The target is small ribosomal subunit protein uS15: MYLDQKEKEDIFTKHGKGAKDTGSAEGQIALFTYRINHLTGHLKKNRKDYNTERSLVKLVGKRRSLLDYLTKKDVLRYRAIVKELGLRK

The starting antibody Fv is: VH: QVQLQQPGAELVRPGASVKLSCKASGYIFTEYLMNWFKQRPDQGLEWIGRIIPVNGIPHYNQKFKDKAILTVDRSSSTAYMQLSSLTSEDSAVYYCTRENVSDDDDNPLDYWGQGTSVTVSS VL: DVVMTQTPLSLPVSLGDQASISCRSSQTVQDSNGNTYLHWYLQKPGQSPKLLIYKVSNRASGVPDRFSGSGSGTDFTLKISRVEAEDLGVYFCSQSLQSPLTFGGGTKLEIK

Here is the predicted structure of the unmutated complex.
């Protein structure tokens, strides 16, 4: 497992509203970003992992949905998390 | 509407290389996988490989790993396949097709390009 | 590699007939969550393949309800309840659970 409960809490502490704020958009966007980066590194070593390829692309779509939500709700929060995580459009 | 635009035909000489394009429109390019297939009448459809557009990592059928190179240009939403050291065995129709991975429509190959007919002749 | 074997290779029919096409996989195409990655495509002459049925029995958008898919384990069937002229072409089954992705050899549905 590439993220355990403590690692998830650390992500929400840094990017969300706190360690227990598992529902915040910024925290979830950060969680998806860390998972995407982890799976990318995994695939560089394990090119035959068919399920991981699909899982990675599913996460990209879920993150995009949350980014679209933030853009509509509060563009300043959107710009902040994109800058904080170094995301590209 | 989802479209995958491929050139219709390529005529190439034996030993040369060709780079086939697949321009995607009507969807977010980085949220799907892109697959390539070879079709000859006597051998059916053969999977060449897939590429993850968001990071450019390809996954090849072992049969094609020394024949094909898959790349993407995210800025133009275009996938590419380069075929090298061409022989008559490479004469075929080549398709790109997107792989849908959404939870609601988790099906593999929902839209196909029209195919590029590659003819290798001296 | 997962070998997909279709029968028959050619299926002559009269318009209005029921048609049935079989597909057998050399090993399971079901994942640990119970999803079965068995799909059906139609390729009409001069056209690219088009998705008909995904994950055994789910019709793709725009596919008429005269097309139905069924099966379990390694044995799968596509049925067309009343064949129409637009249904003629080559039908392929495929699996997408394991690399490489593999297709059956095709079944040509044609007029008697």
């Amino acid at each position: 497992m590439y993220l355990d409960q403590k690692e998830k809490e650390d992500i929400f502490t840094k990017h969300g509203k706190g360690a227990k704020d598992t529902g915040s958009a910024e925290g979830q966007i950060a969680l998806f970003t860390y998972r995407i980066n982890h799976l990318t590194g995994h695939l560089k070593k394990n090119r035959k992992d068919y399920n991981t390829e699909r899982s990675l692309v599913k996460l990209v779509g879920k993150r995009r949905s949350l980014l679209d939500y933030l853009t509509k709700k509060d563009v300043l929060r959107y710009r902040a998390i994109v800058k904080e995580l170094g995301l590209r459009k | 509407q989802v479209q995958l635009q491929q050139p219709g035909a390529e005529l190439v000489r034996p030993g040369a290389s060709v780079k086939l394009s697949c321009k995607a429109s009507g969807y977010i390019f980085t949220e799907y996988l892109m697959n390539w297939f070879k079709q000859r009448p006597d051998q059916g459809l053969e999977w060449i490989g897939r590429i993850i557009p968001v990071n450019g990592i390809p996954h090849y059928n072992q049969k094609f790993k020394d024949k094909a190179i898959l790349t993407v240009d995210r800025s133009s939403s275009t996938a590419y396949m380069q075929l090298s050291s061409l022989t008559s065995e490479d004469s075929a129709v080549y398709y790109c097709t997107r792989e849908n991975v959404s939870d609601d429509d988790d099906n593999p190959l929902d839209y196909w390009g029209q195919g590029t007919s590659v003819t290798v002749s001296s | 590699d997962v070998v997909m074997t279709q029968t028959p290779l050619s299926l002559p029919v009269s318009l209005g007939d029921q048609a049935s096409i079989s597909c057998r996989s050399s090993q399971t195409v079901q994942d640990s969550n119970g999803n079965t990655y068995l799909h059906w495509y139609l390729q009409k002459p001069g056209q690219s393949p088009k998705l008909l049925i995904y994950k055994v029995s789910n019709r793709a958008s725009g596919v008429p309800d005269r097309f139905s898919g069924s099966g379990s384990g390694t044995d799968f069937t596509l049925k067309i309840s009343r064949v129409e002229a637009e249904d003629l072409g080559v039908y392929f089954c495929s699996q997408s659970l394991q690399s490489p992705l593999t297709f059956g050899g095709g079944t040509k549905l044609e007029i008697k």

The site is mostly helical and rich in arginine and lysine, interspersed with hydrophobic residues such as target Ile36, Leu43, Val57 and Val60. The antibody meets it through its heavy-chain CDR loops. Residues are numbered sequentially along each chain, not by an antibody scheme. All structures and binding changes come from a computed assessment of each variant's interface, not from experiment.

## Round 1

Changing heavy-chain Leu33 to His and Ile52 to Asn underperforms badly in silico. Leu33 lies against target Arg54 and Val57, and Ile52 against target Glu53. The variant has no reliable pose, perhaps because polar groups replace two nonpolar contacts.

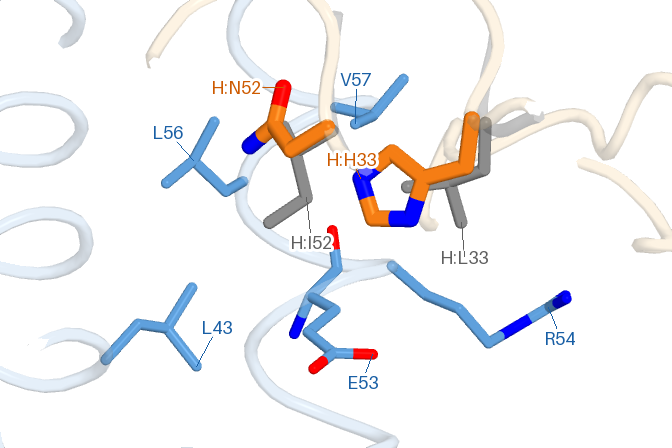
Heavy-chain Leu33 to His and Ile52 to Asn, overlaid on the parent pose near target Glu53, Arg54 and Val57, with old side chains gray, new ones orange and target residues blue. In every panel, a dashed line is a polar contact in that particular model; the discussion ignores those that don't recur across predictions.

## Round 2

Heavy-chain Leu33 to Asp with light-chain Tyr37 to Met comes out far behind in the prediction. The complex cannot be modelled confidently. Tyr37 has no consistent target contact, so suspicion falls on placing a charge beside target Val57.

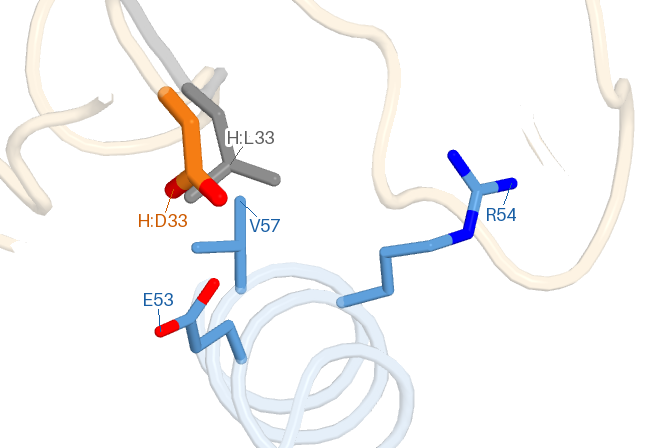
Heavy-chain Leu33 to Asp, overlaid on the parent pose near target Arg54 and Val57.

## Round 3

Heavy-chain Thr30 to Ala and Asn55 to His are strongly disfavored by the calculation. Thr30 only grazes target Val57 and Val60, whereas Asn55 hydrogen-bonds to target Thr40. Disturbing that bond may matter, but no dependable pose shows it.

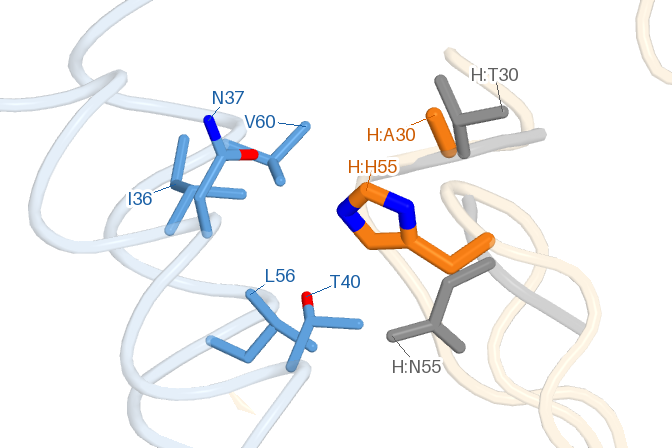
Heavy-chain Thr30 to Ala and Asn55 to His near target Thr40 and Val60.

## Round 4

With heavy-chain Asn55 to Gly and Val101 to Ile, the design falls far behind in the prediction. Its placement is uncertain. Glycine has no side chain to offer target Thr40, and isoleucine may crowd the spot where Val101 meets target Arg54, Val57 and Lys58.

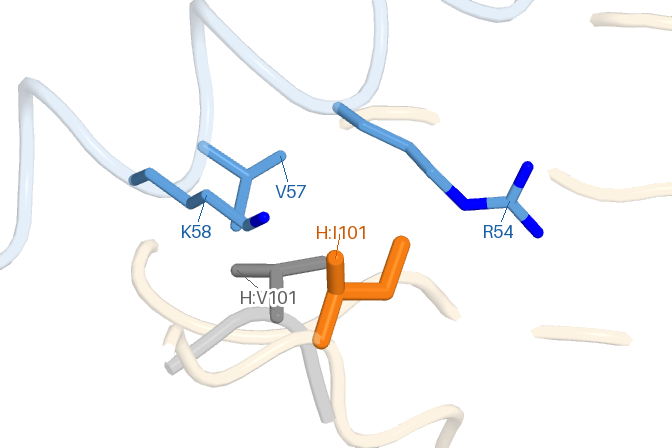
Heavy-chain Val101 to Ile beside target Arg54, Val57 and Lys58.

## Round 5

Heavy-chain Asn55 to Arg with light-chain Ser96 to Ile underperforms in silico. Arg55 keeps the hydrogen bond to target Thr40 and adds one to Asn37, while the Ile96 backbone bonds to target Tyr50. Heavy-chain Ile57 loses touch with target Thr40. The extra bonds bring no net benefit, possibly because arginine adds positive charge near a basic surface.

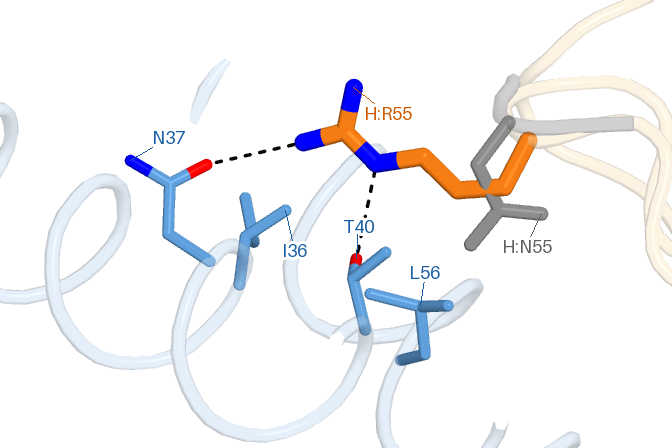
Heavy-chain Asn55 to Arg near target Asn37 and Thr40.

## Round 6

The calculation heavily disfavors heavy-chain Leu33 to Asn with light-chain Leu97 to Val. No trustworthy pose emerges. Leu97 merely brushes target Tyr50, so the likelier cause is again a polar replacement for Leu33 against target Val57.

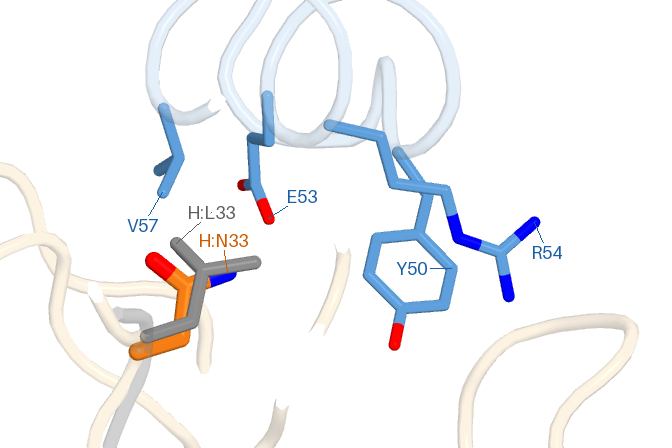
Heavy-chain Leu33 to Asn near target Arg54 and Val57.

## Round 7

Heavy-chain Val54 to Ala with light-chain Tyr37 to Phe comes out about level in the prediction. Alanine retains little of valine's contact with target Val60, and Phe37, like tyrosine, makes no lasting contact. Heavy-chain Glu99 loses its salt bridge to target Arg54 as heavy-chain Asn107 settles against that residue. Neither lost contact appears essential, and the parent sequence stays.

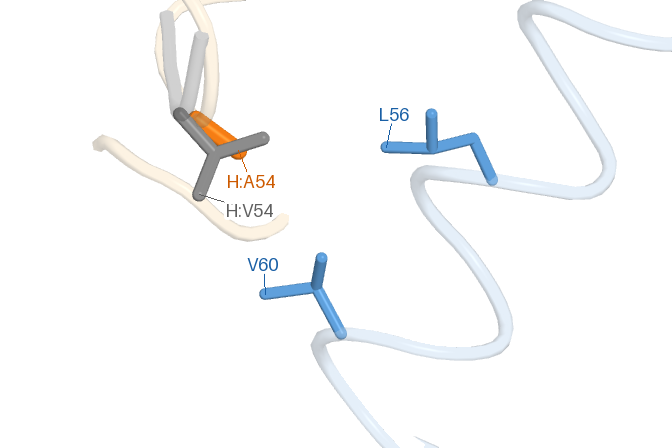
Heavy-chain Val54 to Ala near target Leu56 and Val60.

## Round 8

Changing heavy-chain Val54 to Tyr and Glu99 to Gln outperforms the parent sequence in silico. Where valine reaches only target Val60, tyrosine also covers Ile36 and Leu56 and hydrogen-bonds to Arg63. Its ring and hydroxyl plausibly suit a hydrophobic patch with a polar edge. Gln99 trades the salt bridge with target Arg54 for a hydrogen bond to Tyr50. Both changes carry forward, although heavy-chain Arg74 now sits near the like-charged target Arg88.

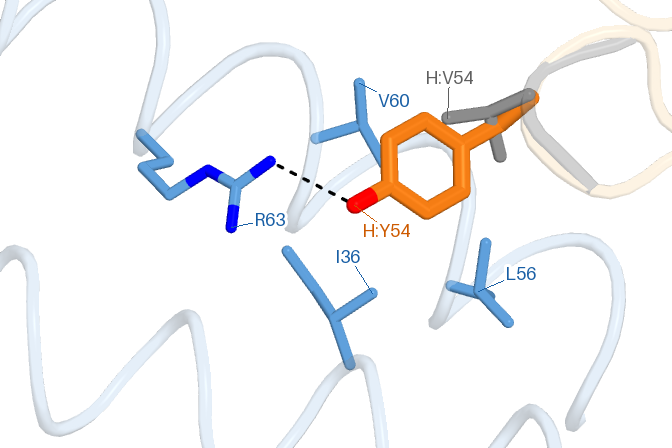
Heavy-chain Val54 to Tyr among target Ile36, Leu56, Val60 and Arg63.

## Round 9

Heavy-chain Tyr54 to Arg and Ile57 to Val leave the design far behind in the prediction. The pose is unresolved. Arginine would replace the ring with a positive charge near target Arg63, and valine shortens the side chain resting on target Leu43 and Arg47.

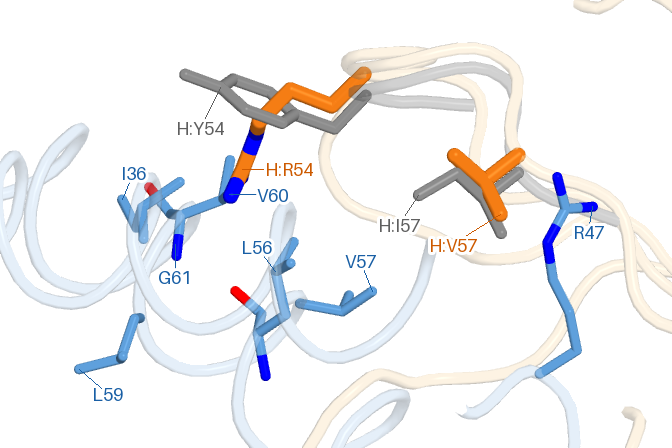
Heavy-chain Tyr54 to Arg and Ile57 to Val, overlaid on the parent pose near target Ile36, Arg47 and Val60.

## Round 10

Heavy-chain Glu31 to Asp with Pro58 to Ala is favored by the calculation. Glu31 lies against target Gly61 and Arg64, whereas the shorter aspartate forms a salt bridge with Arg64. Pro58 scarcely reaches target Arg47, but the Ala58 backbone hydrogen-bonds to it. Either gain could offset heavy-chain Tyr54 slipping off target Leu56. Both changes join the parent sequence.

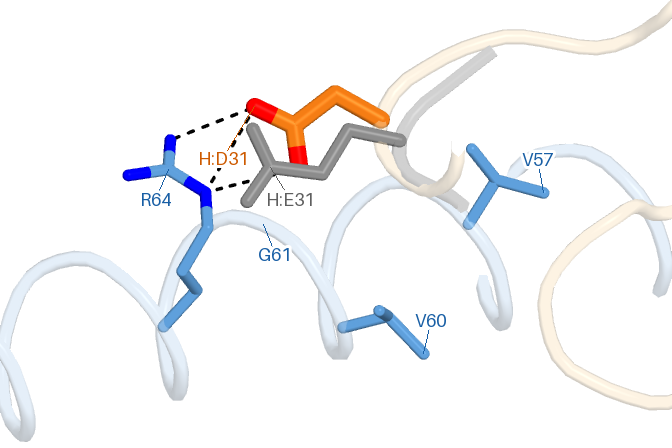
Heavy-chain Glu31 to Asp near target Gly61 and Arg64.

## Round 11

Changing both heavy-chain Asp31 and Leu33 to His underperforms severely in silico. There is no credible pose to inspect, but the pair removes the acid that binds target Arg64 and the leucine that covers target Val57.

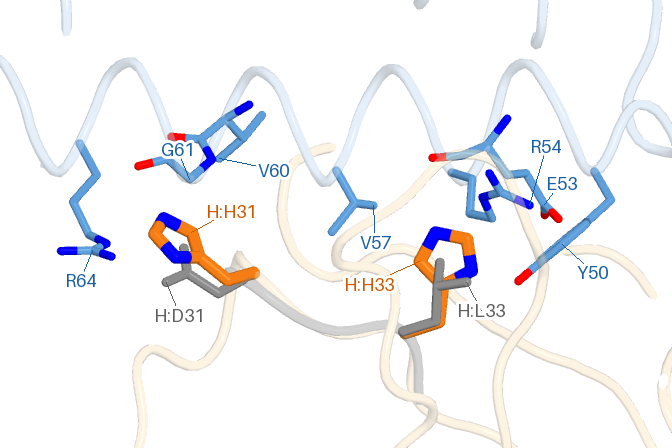
Heavy-chain Asp31 and Leu33 to His, overlaid on the parent pose near target Val57 and Arg64.

## Round 12

Heavy-chain Ile52 to His with His59 to Trp is strongly disfavored by the calculation. Ile52 adjoins target Glu53, and His59 rests on the target loop at Arg47 and Lys48. Bulkier rings may not fit, though the uncertain pose leaves this open.

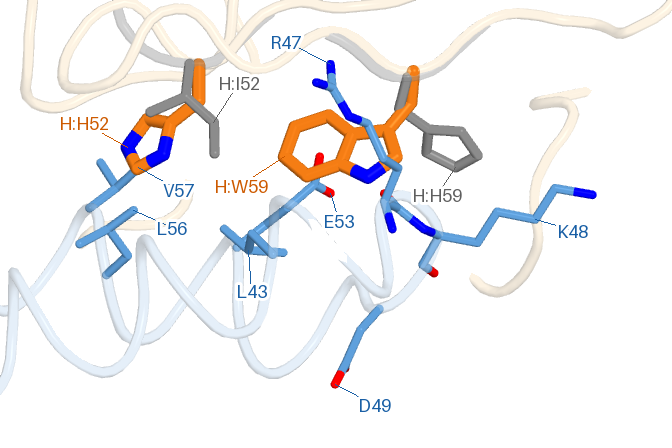
Heavy-chain Ile52 to His and His59 to Trp, overlaid on the parent pose near target Arg47, Lys48 and Glu53.

## Round 13

Heavy-chain Asp31 to Val and Tyr54 to Ile come out behind in the prediction. Val31 touches target Val60, Gly61 and Arg64 but cannot form a salt bridge. Ile54 keeps target Val60 while losing Ile36 and the bond to Arg63. Nonpolar contact alone seems a poor substitute.

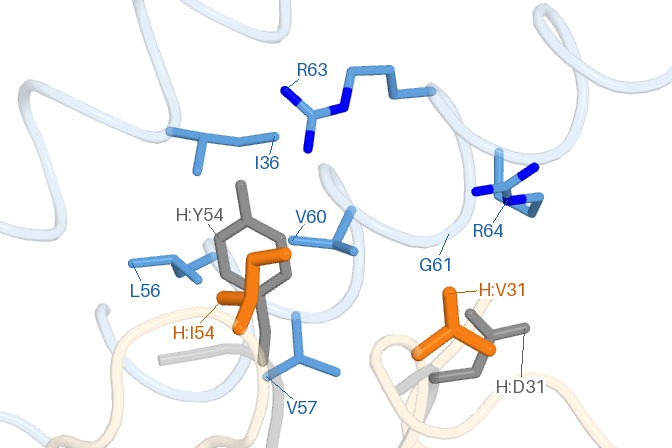
Heavy-chain Asp31 to Val and Tyr54 to Ile near target Ile36, Val60, Arg63 and Arg64.

## Round 14

The design underperforms in silico with heavy-chain Ile28 to Val and Ile57 to Gly. Val28 still meets target Arg64, but Gly57 gives up target Leu43 and Arg47, and the neighboring Ala58 backbone bond disappears. Salt bridges gained by heavy-chain Asp103 and Asp106, to target Lys62 and Lys58 respectively, apparently do not compensate.

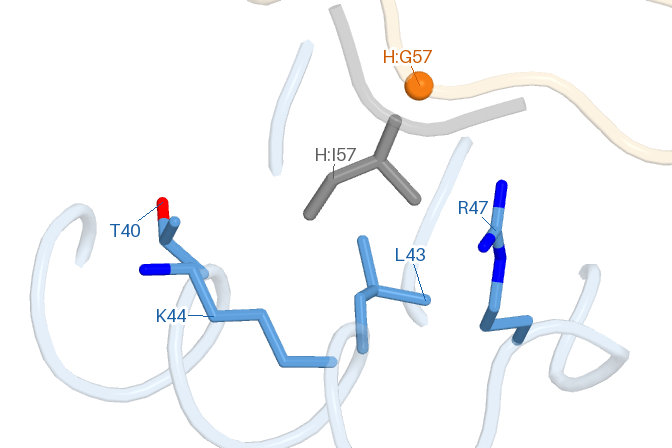
Heavy-chain Ile57 to Gly near target Leu43 and Arg47.

## Round 15

Heavy-chain Ile28 to Leu with Tyr54 to Arg comes out far behind in the prediction. No reliable pose results. Leucine might alter the contact with target Arg64, but the change shared with round 9 points toward arginine suiting the patch at target Ile36, Val60 and Arg63 poorly.

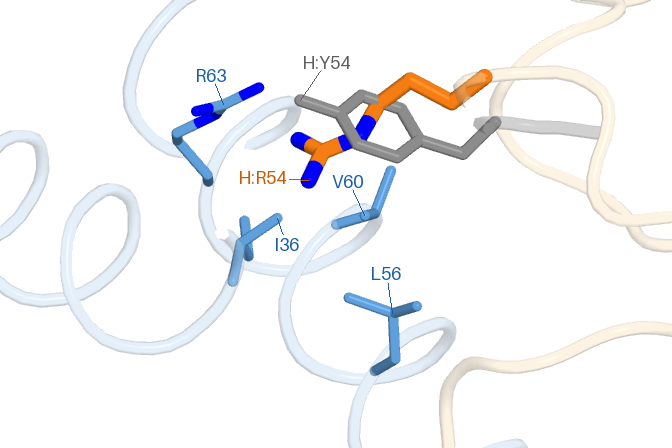
Heavy-chain Tyr54 to Arg, overlaid on the parent pose near target Ile36, Val60 and Arg63.

## Round 16

The calculation disfavors heavy-chain Tyr54 to Val with Asn107 to Arg. Valine reaches only target Val60, losing Ile36 and Arg63. Arg107 still touches target Tyr50 but lacks asparagine's hydrogen bond to it. Either loss could contribute.

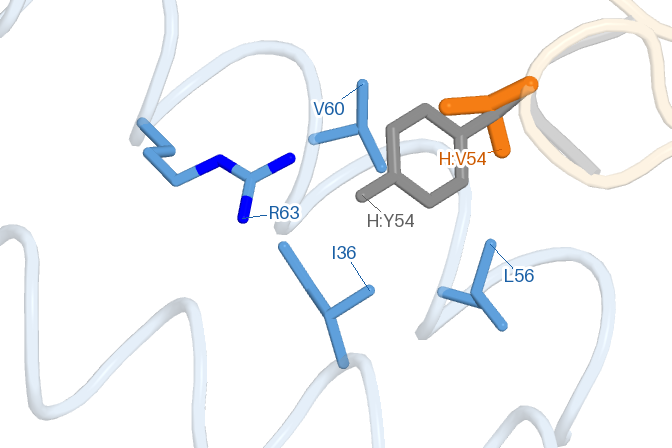
Heavy-chain Tyr54 to Val near target Ile36, Val60 and Arg63.

## Round 17

Heavy-chain Ala58 to Pro and Gln99 to Ile underperform in silico. Proline loses the backbone bond to target Arg47, while Ile99, like Gln99 in this parent, only skims target Tyr50. Backbone stiffening or the loss of a polar side chain may be responsible.

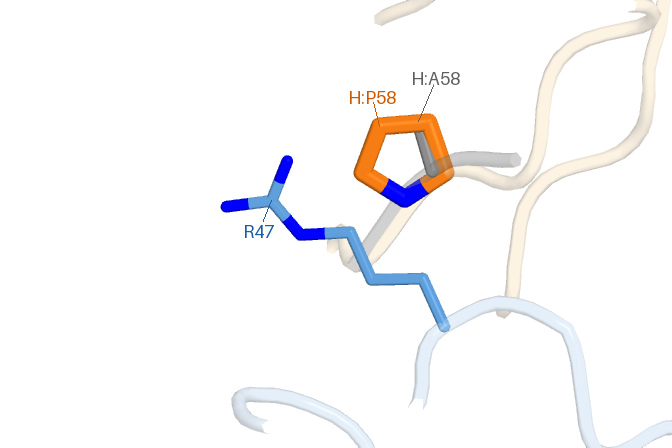
Heavy-chain Ala58 to Pro beside target Arg47.

## Round 18

Light-chain Asp31 to Asn with Pro100 to Val comes out ahead in the prediction. Neither position holds a target contact before or after, so any effect is presumably indirect. Heavy-chain Leu33, Ile52 and Val101 gain contact with target Arg54, Val57 and Lys58, respectively, while the heavy-chain Ala58 bond to target Arg47 is lost. Both changes are kept.

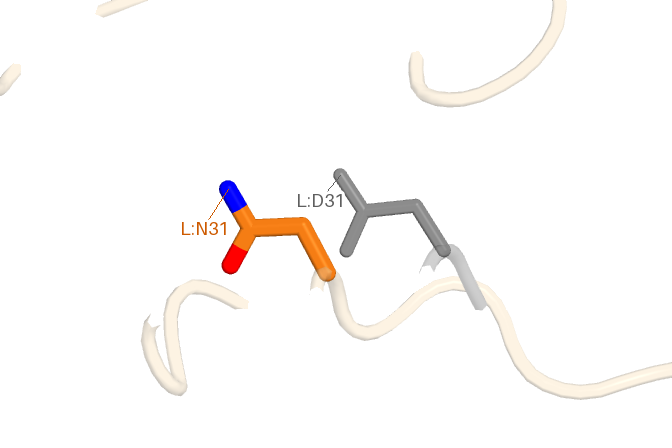
Light-chain Asp31 to Asn, with no target residue close enough to be drawn.

## The resulting design

The best design combines the changes from rounds 8, 10 and 18, has a confidently modelled interface, and far outperforms the start in silico: VH: QVQLQQPGAELVRPGASVKLSCKASGYIFTDYLMNWFKQRPDQGLEWIGRIIPYNGIAHYNQKFKDKAILTVDRSSSTAYMQLSSLTSEDSAVYYCTRQNVSDDDDNPLDYWGQGTSVTVSS VL: DVVMTQTPLSLPVSLGDQASISCRSSQTVQNSNGNTYLHWYLQKPGQSPKLLIYKVSNRASGVPDRFSGSGSGTDFTLKISRVEAEDLGVYFCSQSLQSVLTFGGGTKLEIK

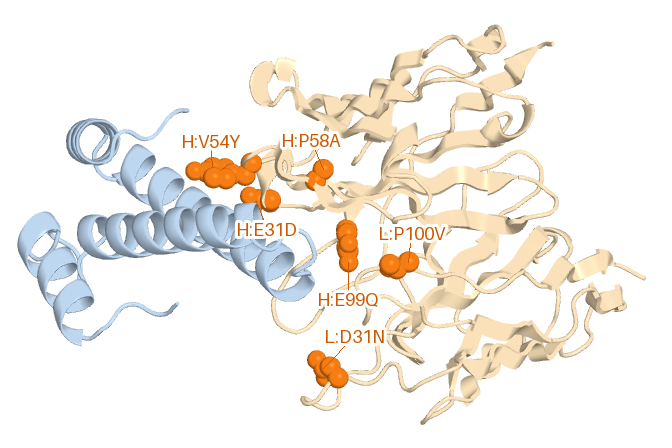
The final complex, with the target pale blue, the antibody pale orange and side chains that differ from the start as orange spheres.

## What the predictions favor

Every change is tested in a pair, so individual preferences are inferences. The predictions favor aliphatic side chains at heavy-chain positions 33, 52 and 101 around target Val57, and isoleucine at heavy-chain 57 against target Leu43 and Arg47. Tyrosine best suits heavy-chain 54, covering target Ile36 and Val60 while bonding to Arg63.

Around this core, the favored design pairs charges: heavy-chain Asp31 with target Arg64, Asp103 with target Lys62, Asp106 with target Arg54 and Lys58, and Arg50 with target Glu53. Neutral heavy-chain amides supply hydrogen bonds, Asn55 to target Thr40 and Gln99 to target Tyr50.

In the heavy chain, the predictions argue against polar residues at 33 or 52, arginine at 54, replacing Asn55, shortening Ile57 and removing the acid at 31.